Interviewer: How does a nanobody grip exposed beta strands, where hydrophobic side chains sit among lysines and arginines? The target is a Bacillaceae protein containing a zinc-finger domain of the IS204/IS1001/IS1096/IS1165 transposases.

Target sequence: MLTNMLNLPNFIILDMMESEDDYRFLVETILTPPSHCPKCGAIPNLYKHGKKVQLFVDLPMHAKRVGIYVKRRRYKCRECNGTFFEDLIDMDVSRSVTNRLIDWIKEASHGTKHL

Starting nanobody: QVQLQESGGGLVQAGGSLRLSCAASGNILIILAMGWYRQAPGKERELVASITDDGSTNYADSVKGRFTISRDNAKNTVYLQMNSLKPEDTAVYYCAAALQVLVYDGGLREEDWDYWGQGTQVTVSS

A model of the two together, with the target as the first chain:
């Protein structure tokens, strides 16, 4: 098991690559599937229905850019036939960035931020 | 950038066997699916078999029971064992890989594969 160099405890690191200017991590969440369908509220009729890999930008590490490929699980609800991807903690899915990167940007916009 | 290299094609008598291999190379963290397509002269390219990173397989009806797809995730290599070959199996066989999306309902369409090999000829003589 890889050491968690990212300090993102809700993810397990599956693999990583380092290049001259970049770190890239492959992760998946350790969270369990939701107990209810988020679309219709039904219990417990979810099953696996595919996956995707989404790249998230994170804070630099050792002066290199950091990208995190999250292997996101998709579920289908047998009650409503709706599909959804698992929620991610620590990520802004719509912007494809980590929440801590957003927080860092917000701190910089309020004033001086030491690097 | 991923490169796919097929090998194992050739000429074989009907009833014989071939094993195709396809190795993916490049800076690759994950390949969600790999597969084989084939195209005979004058025909449209068709899926032969596919396999996901977790081992789920799919086969065209025309090859079920005769062909077996497998993969070695550590080597990023997919194999197609072709047994009981028929002249109708004569085609160029293409390896394909999908890195970003795997959706079971509706499946992977031909345009959903991110990388393609150059193809290897399989010819089955009567």
């Amino acid at each position: 098991m890889l050491t968690n160099m990212l300090n993102l405890p809700n993810f397990i690191i599956l693999d990583m690559m380092e290049s001259e200017d970049d770190y890239r991590f492959l992760v998946e969440t350790i969270l369990t599937p939701p107990s209810h369908c988020p679309k219709c509220g039904a219990i417990p009729n979810l099953y696996k229905h595919g996956k995707k890999v989404q790249l998230f930008v994170d804070l630099p590490m050792h002066a290199k850019r950091v990208g995190i490929y999250v292997k996101r699980r998709r579920y289908k609800c047998r009650e409503c036939n709706g599909t959804f991807f698992e929620d991610l903690i620590d990520m802004d899915v719509s912007r494809s960035v980590t929440n801590r990167l957003i927080d860092w940007i917000k701190e910089a916009s309020h004033g001086t931020k030491h690097l | 950038q991923v490169q796919l290299q097929e090998s194992g094609g050739g000429l074989v008598q009907a009833g014989g066997s071939l094993r195709l291999s396809c190795a993916a190379s490049g800076n690759i963290l994950i390949i969600l699916a790999m597969g084989w397509y084939r195209q005979a002269p004058g025909k449209e390219r068709e899926l032969v078999a596919s396999i996901t990173d977790d081992g789920s397989t799919n086969y065209a009806d025309s090859v079920k029971g005769r062909f077996t797809i497998s993969r070695d995730n550590a080597k990023n290599t997919v194999y197609l064992q072709m047994n009981s070959l028929k002249p109708e199996d004569t085609a160029v066989y293409y390896c394909a890989a999908a890195l970003q999306v795997l959706v079971y309902d509706g499946g992977l369409r031909e345009e959903d594969w991110d990388y393609w090999g150059q193809g290897t000829q399989v010819t089955v003589s009567s």

Designer: It has to suit greasy patches, positive charges and bare backbone at once. All structures and binding effects here are computed, with nothing measured. Numbering runs sequentially along each chain, without an antibody scheme.

Interviewer: The first design has arginine in place of Ser56, which makes no steady contact, and glycine in place of Leu102, which packs and forms a backbone hydrogen bond with target Lys51. Does that loosen the hold?

Designer: Yes, the predicted hold is reduced, and no reliable pose emerges. Lost packing or added positive charge could be responsible.

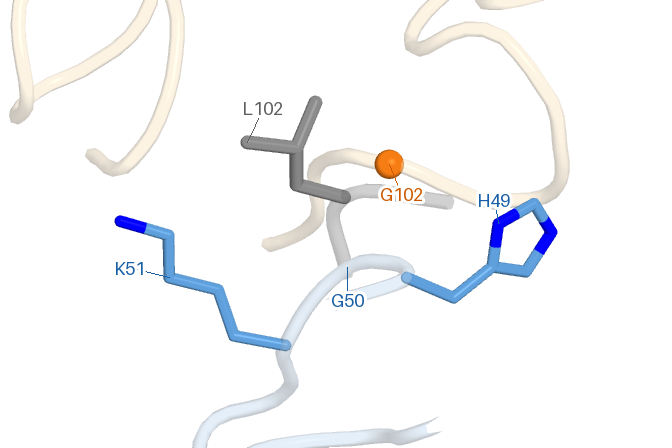
Glycine in place of Leu102 near target His49, Gly50 and Lys51, with the old side chain gray, the new residue orange and the target blue. The close-ups each come from a single predicted structure, whose polar contacts are dashed; a bond that most other predictions lack is treated as absent in the text.

Interviewer: In CDR1, Asn27 rests on target Met17 and Ile30 on target Leu26. Describe the affinity with glutamine in place of Asn27 and glutamate in place of Ile30.

Designer: Predicted affinity falls sharply, leaving the pose uncertain. A charge probably suits that greasy patch badly, though the two changes cannot be separated.

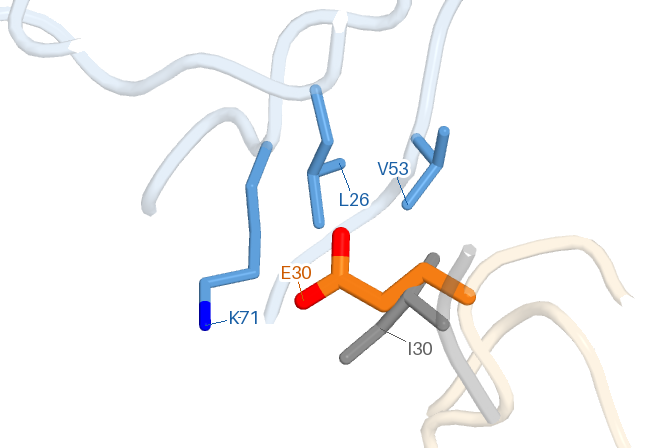
Glutamate in place of Ile30, overlaid on the parent pose near target Leu26, Val53 and Lys71.

Interviewer: Assume histidine in place of Tyr104, a CDR3 residue lying against target His49 and Gly50. Does binding drop?

Designer: Yes, it is predicted to drop. Histidine only grazes His49, and the loop's backbone bonds to the target shift from Gln100 and Leu102 to Leu99 and Val101. The smaller ring may cover this spot less well.

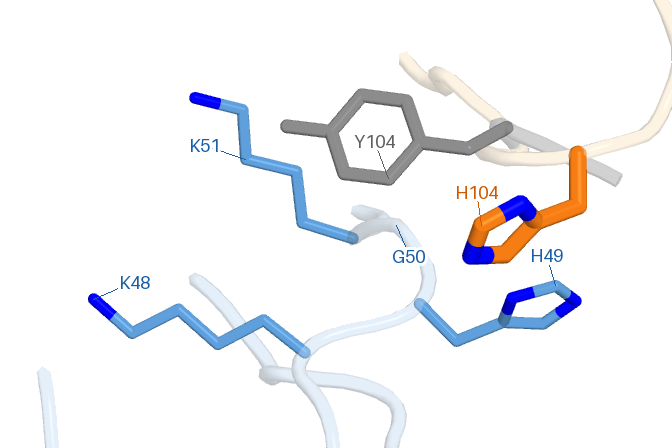
Histidine in place of Tyr104 beside target Lys48, His49, Gly50 and Lys51.

Interviewer: Binder Asp105 touches target His49 and pairs with target Lys76. Do serine in place of Tyr104 and tyrosine in place of Asp105 weaken the grip?

Designer: Yes, the modelled grip weakens. Both only brush His49, and the salt bridge and Gln100's backbone bond disappear. Leu102 reaches target Arg74, apparently without making up the loss.

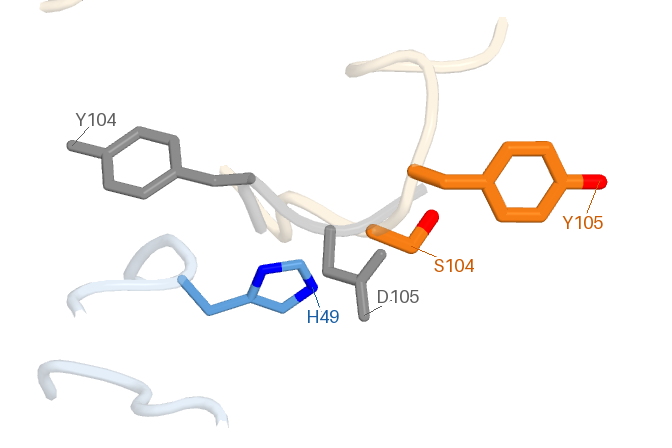
Serine in place of Tyr104 and tyrosine in place of Asp105 near target His49.

Interviewer: CDR1's Leu32 sits against target Lys51, Lys52 and Val53. What happens to affinity with glycine in place of Leu32?

Designer: Predicted affinity falls steeply, with no dependable pose. Lysine stems are hydrocarbon, so together with the valine they likely form a seat that glycine leaves empty.

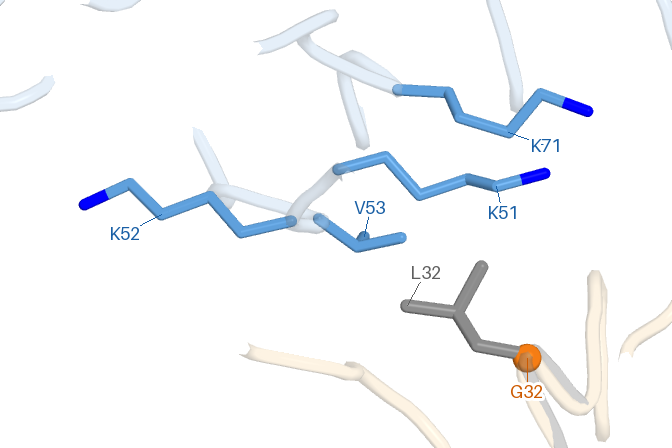
Glycine in place of Leu32, overlaid on the parent pose near target Lys51, Lys52, Val53 and Lys71.

Interviewer: Binder Leu29 nestles among target Asp15, Met16, Met17, Arg24, Leu26 and Tyr69. Suppose proline in place of Leu29, plus alanine in place of Leu32. Does binding decline?

Designer: Yes, a large decline is predicted, and the pose is unresolved. Two likely hydrophobic anchors shrink together, so I cannot apportion the loss.

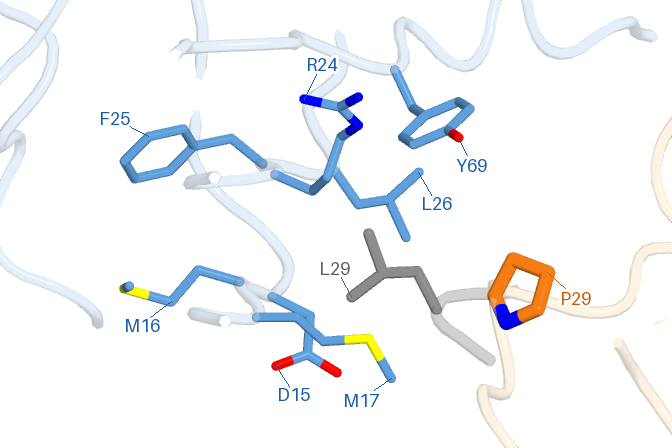
Proline in place of Leu29, overlaid on the parent pose among target Asp15, Met16, Met17, Arg24, Leu26 and Tyr69.

Interviewer: Take glycine in place of Asn27, the neighbour of target Met17, and phenylalanine in place of Val103, which skims target Gly50 and Arg74. Is the hold reduced?

Designer: Yes, the predicted hold is greatly reduced. Without a trustworthy pose, contacts cannot explain it, though both designs that replace Asn27 fare badly.

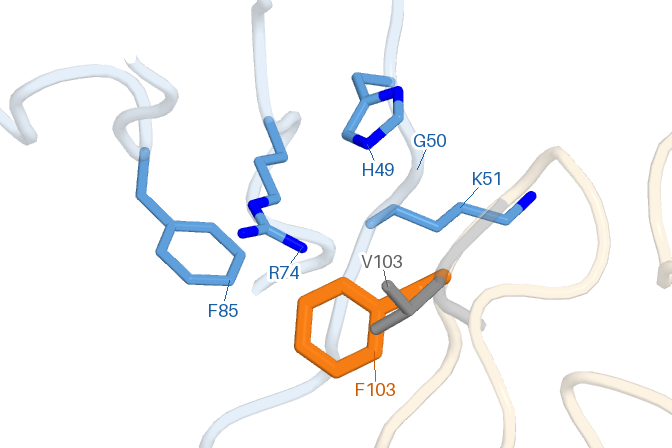
Phenylalanine in place of Val103 near target His49, Gly50, Lys51, Arg74 and Phe85.

Interviewer: Binder Leu99 hardly reaches target Val53, while Leu102 packs and bonds with target Lys51. Describe the affinity with proline in place of Leu99 and tyrosine in place of Leu102.

Designer: Predicted affinity rises, and this becomes the parent sequence. Pro99 takes over Gln100's backbone bond to Val53, while Tyr102 lightly touches target Lys51, Lys52, Arg74 and Phe85. In CDR1, Asn27 hydrogen-bonds to target Tyr69, Ile30 moves from Leu26 onto that tyrosine, and Leu32 reaches target Lys71. Proline may stiffen CDR3 favorably, but this design isolates neither change.

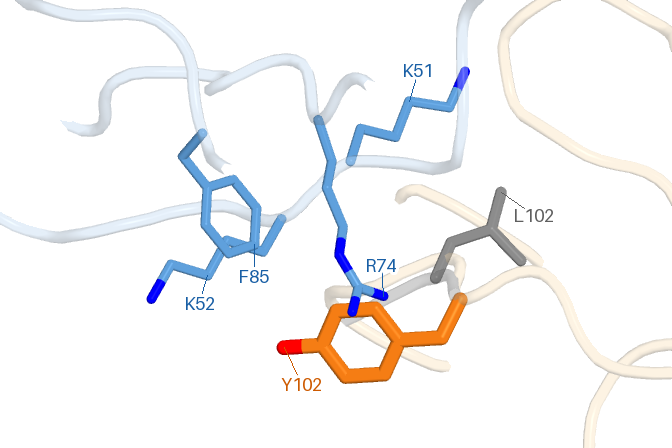
Tyrosine in place of Leu102 beside target Lys51, Lys52, Arg74 and Phe85.

Interviewer: Leu32 now contacts target Lys51, Lys52, Val53 and Lys71. Assume phenylalanine in place of Leu32. Does binding drop?

Designer: Yes, it is predicted to drop heavily, with no settled pose. Since glycine also fares badly, the seat seems to want leucine's size and shape.

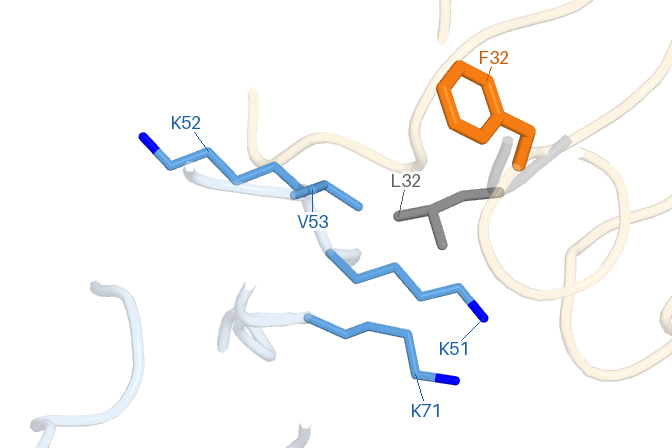
Phenylalanine in place of Leu32, overlaid on the parent pose near target Lys51, Lys52, Val53 and Lys71.

Interviewer: Does isoleucine in place of Tyr102, with its light contacts around target Arg74 and Phe85, loosen the hold?

Designer: No, the predicted hold is about the same, and the parent sequence stays. Isoleucine grazes target His49, Gly50 and Arg74. Binder Tyr104 regains contact with His49, while Asp54 loses its salt bridge to target Lys51. A ring appears optional here.

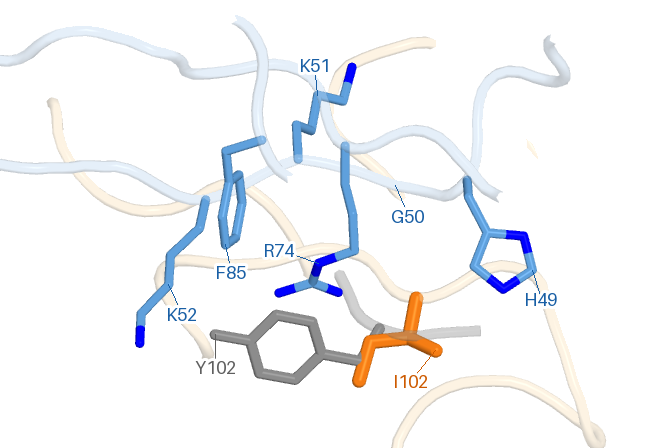
Isoleucine in place of Tyr102 near target His49, Gly50, Lys51, Lys52, Arg74 and Phe85.

Interviewer: And affinity with aspartate in place of that same Tyr102?

Designer: Predicted affinity falls. Aspartate just brushes target His49 and Gly50, forming no salt bridge, and binder Val103 leaves His49. Asp54's bridge goes too, as it does with isoleucine, so the likelier cause is lost hydrophobic bulk.

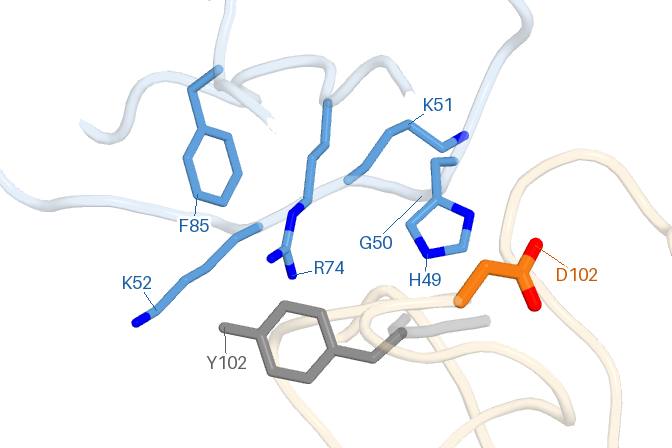
Aspartate in place of Tyr102 near target His49, Gly50, Lys51, Lys52, Arg74 and Phe85.

Interviewer: In CDR2, Asp53 forms salt bridges with target Lys51 and Lys71. Given glutamate in place of Asp53, does binding go down?

Designer: Yes, it is expected to go down. Glutamate keeps only Lys71, and Asp54 also loses Lys51, despite some new CDR3 packing. The extra methylene probably carries the charge too far to serve both lysines.

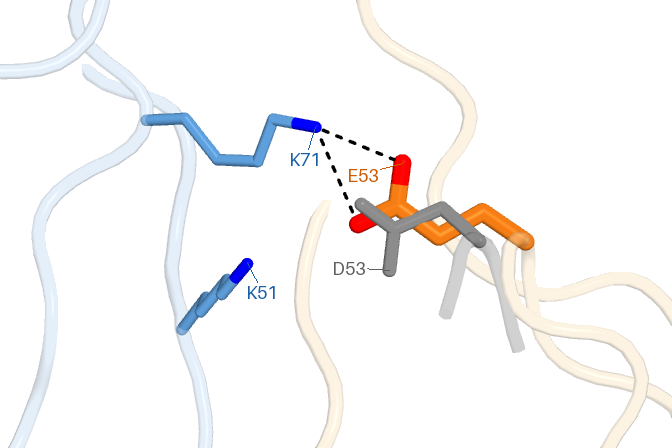
Glutamate in place of Asp53 beside target Lys51 and Lys71.

Interviewer: In the parent sequence, Val103 leans on target His49. Does tyrosine in place of Val103 weaken the hold?

Designer: No, the predicted hold becomes firmer, making this the new parent sequence. Tyr103 covers His49 and Gly50 and adds a hydrogen bond to His49 involving backbone, while Tyr102 settles onto target Arg74 and Phe85. Glycine leaves the strand exposed, plausibly suiting a flat ring. The earlier phenylalanine came with a change at Asn27 and a different parent, so it is no clean comparison.

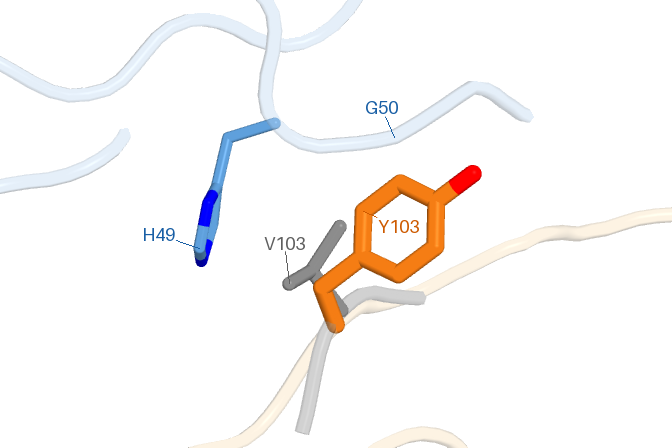
Tyrosine in place of Val103 beside target His49 and Gly50.

Interviewer: Binder Gly26 is just within reach of target Met17. Describe the affinity with tyrosine in place of Gly26.

Designer: Predicted affinity falls a long way. The tyrosine finds no lasting partner, Leu29 loses target Met16, and Tyr102 loses target Lys52. CDR1 may need a backbone shape that glycine adopts most easily.

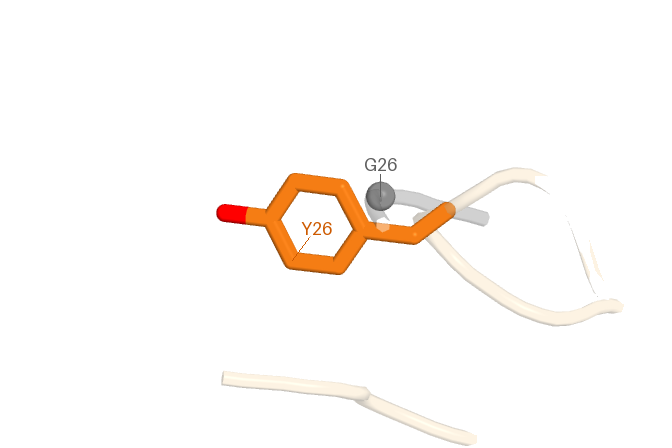
Tyrosine in place of Gly26, with no target residue close enough to draw.

Interviewer: Assume aspartate in place of Tyr103, the ring over target His49 and Gly50. Does binding drop?

Designer: Yes, a drop is predicted. Aspartate merely skims those residues and target Lys48. The hydrogen bond goes, as do Asp54's salt bridge and Tyr102's packing on target Lys52 and Phe85. Coverage seems to matter more here than charge.

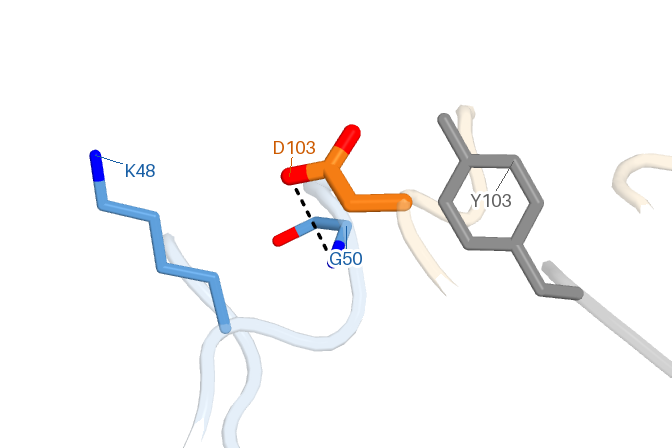
Aspartate in place of Tyr103 near target Lys48 and Gly50.

Interviewer: Tyr102 now rests on target Lys52, Arg74 and Phe85. Does leucine in place of Tyr102 reduce the hold?

Designer: No, the modelled hold is essentially unaffected, so the parent sequence stays. Leucine keeps Arg74 and Phe85, again suggesting that hydrophobic bulk suffices. That hints that Pro99 drove the earlier paired gain, although the surrounding loop now differs.

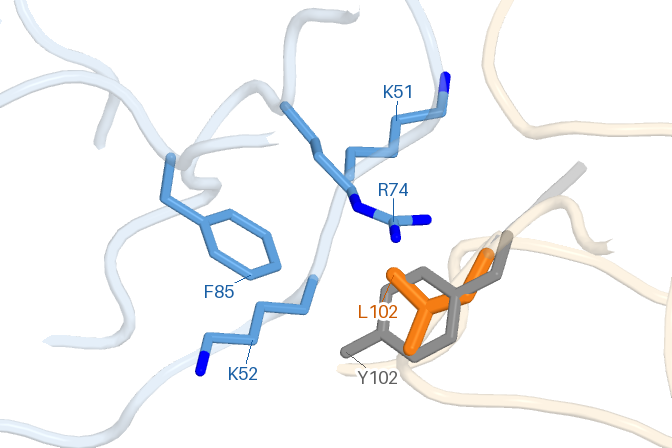
Leucine in place of Tyr102 beside target Lys51, Lys52, Arg74 and Phe85.

Interviewer: Which design is best overall?

Designer: The one with proline in place of Leu99, tyrosine in place of Leu102 and tyrosine in place of Val103. It is predicted to bind far better than the start, with moderate confidence in the interface.

Final sequence: QVQLQESGGGLVQAGGSLRLSCAASGNILIILAMGWYRQAPGKERELVASITDDGSTNYADSVKGRFTISRDNAKNTVYLQMNSLKPEDTAVYYCAAAPQVYYYDGGLREEDWDYWGQGTQVTVSS

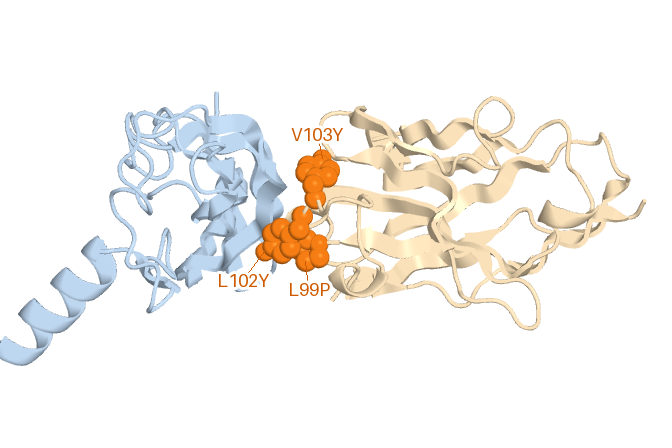
The final complex, with the target pale blue, the binder pale orange and the changed side chains as orange spheres.

Interviewer: What does this target want from a binder?

Designer: In CDR1, the predictions favor glycine at 26 and leucine at 32, against target Lys51 through Val53. They also support keeping Asn27, Leu29 and Ile30 around target Tyr69, though those change only in pairs. In CDR2, they favor a short acid at 53, bridging target Lys51 and Lys71. In CDR3, they favor backbone bonds from Pro99 and Val101 to the target strand, a sizeable hydrophobic residue at 102, tyrosine at 103 over target His49 and Gly50, and retaining Tyr104. They disfavor bulk at 26, resizing Leu32, lengthening Asp53, and aspartate at 102 or 103, however positive the nearby target surface looks.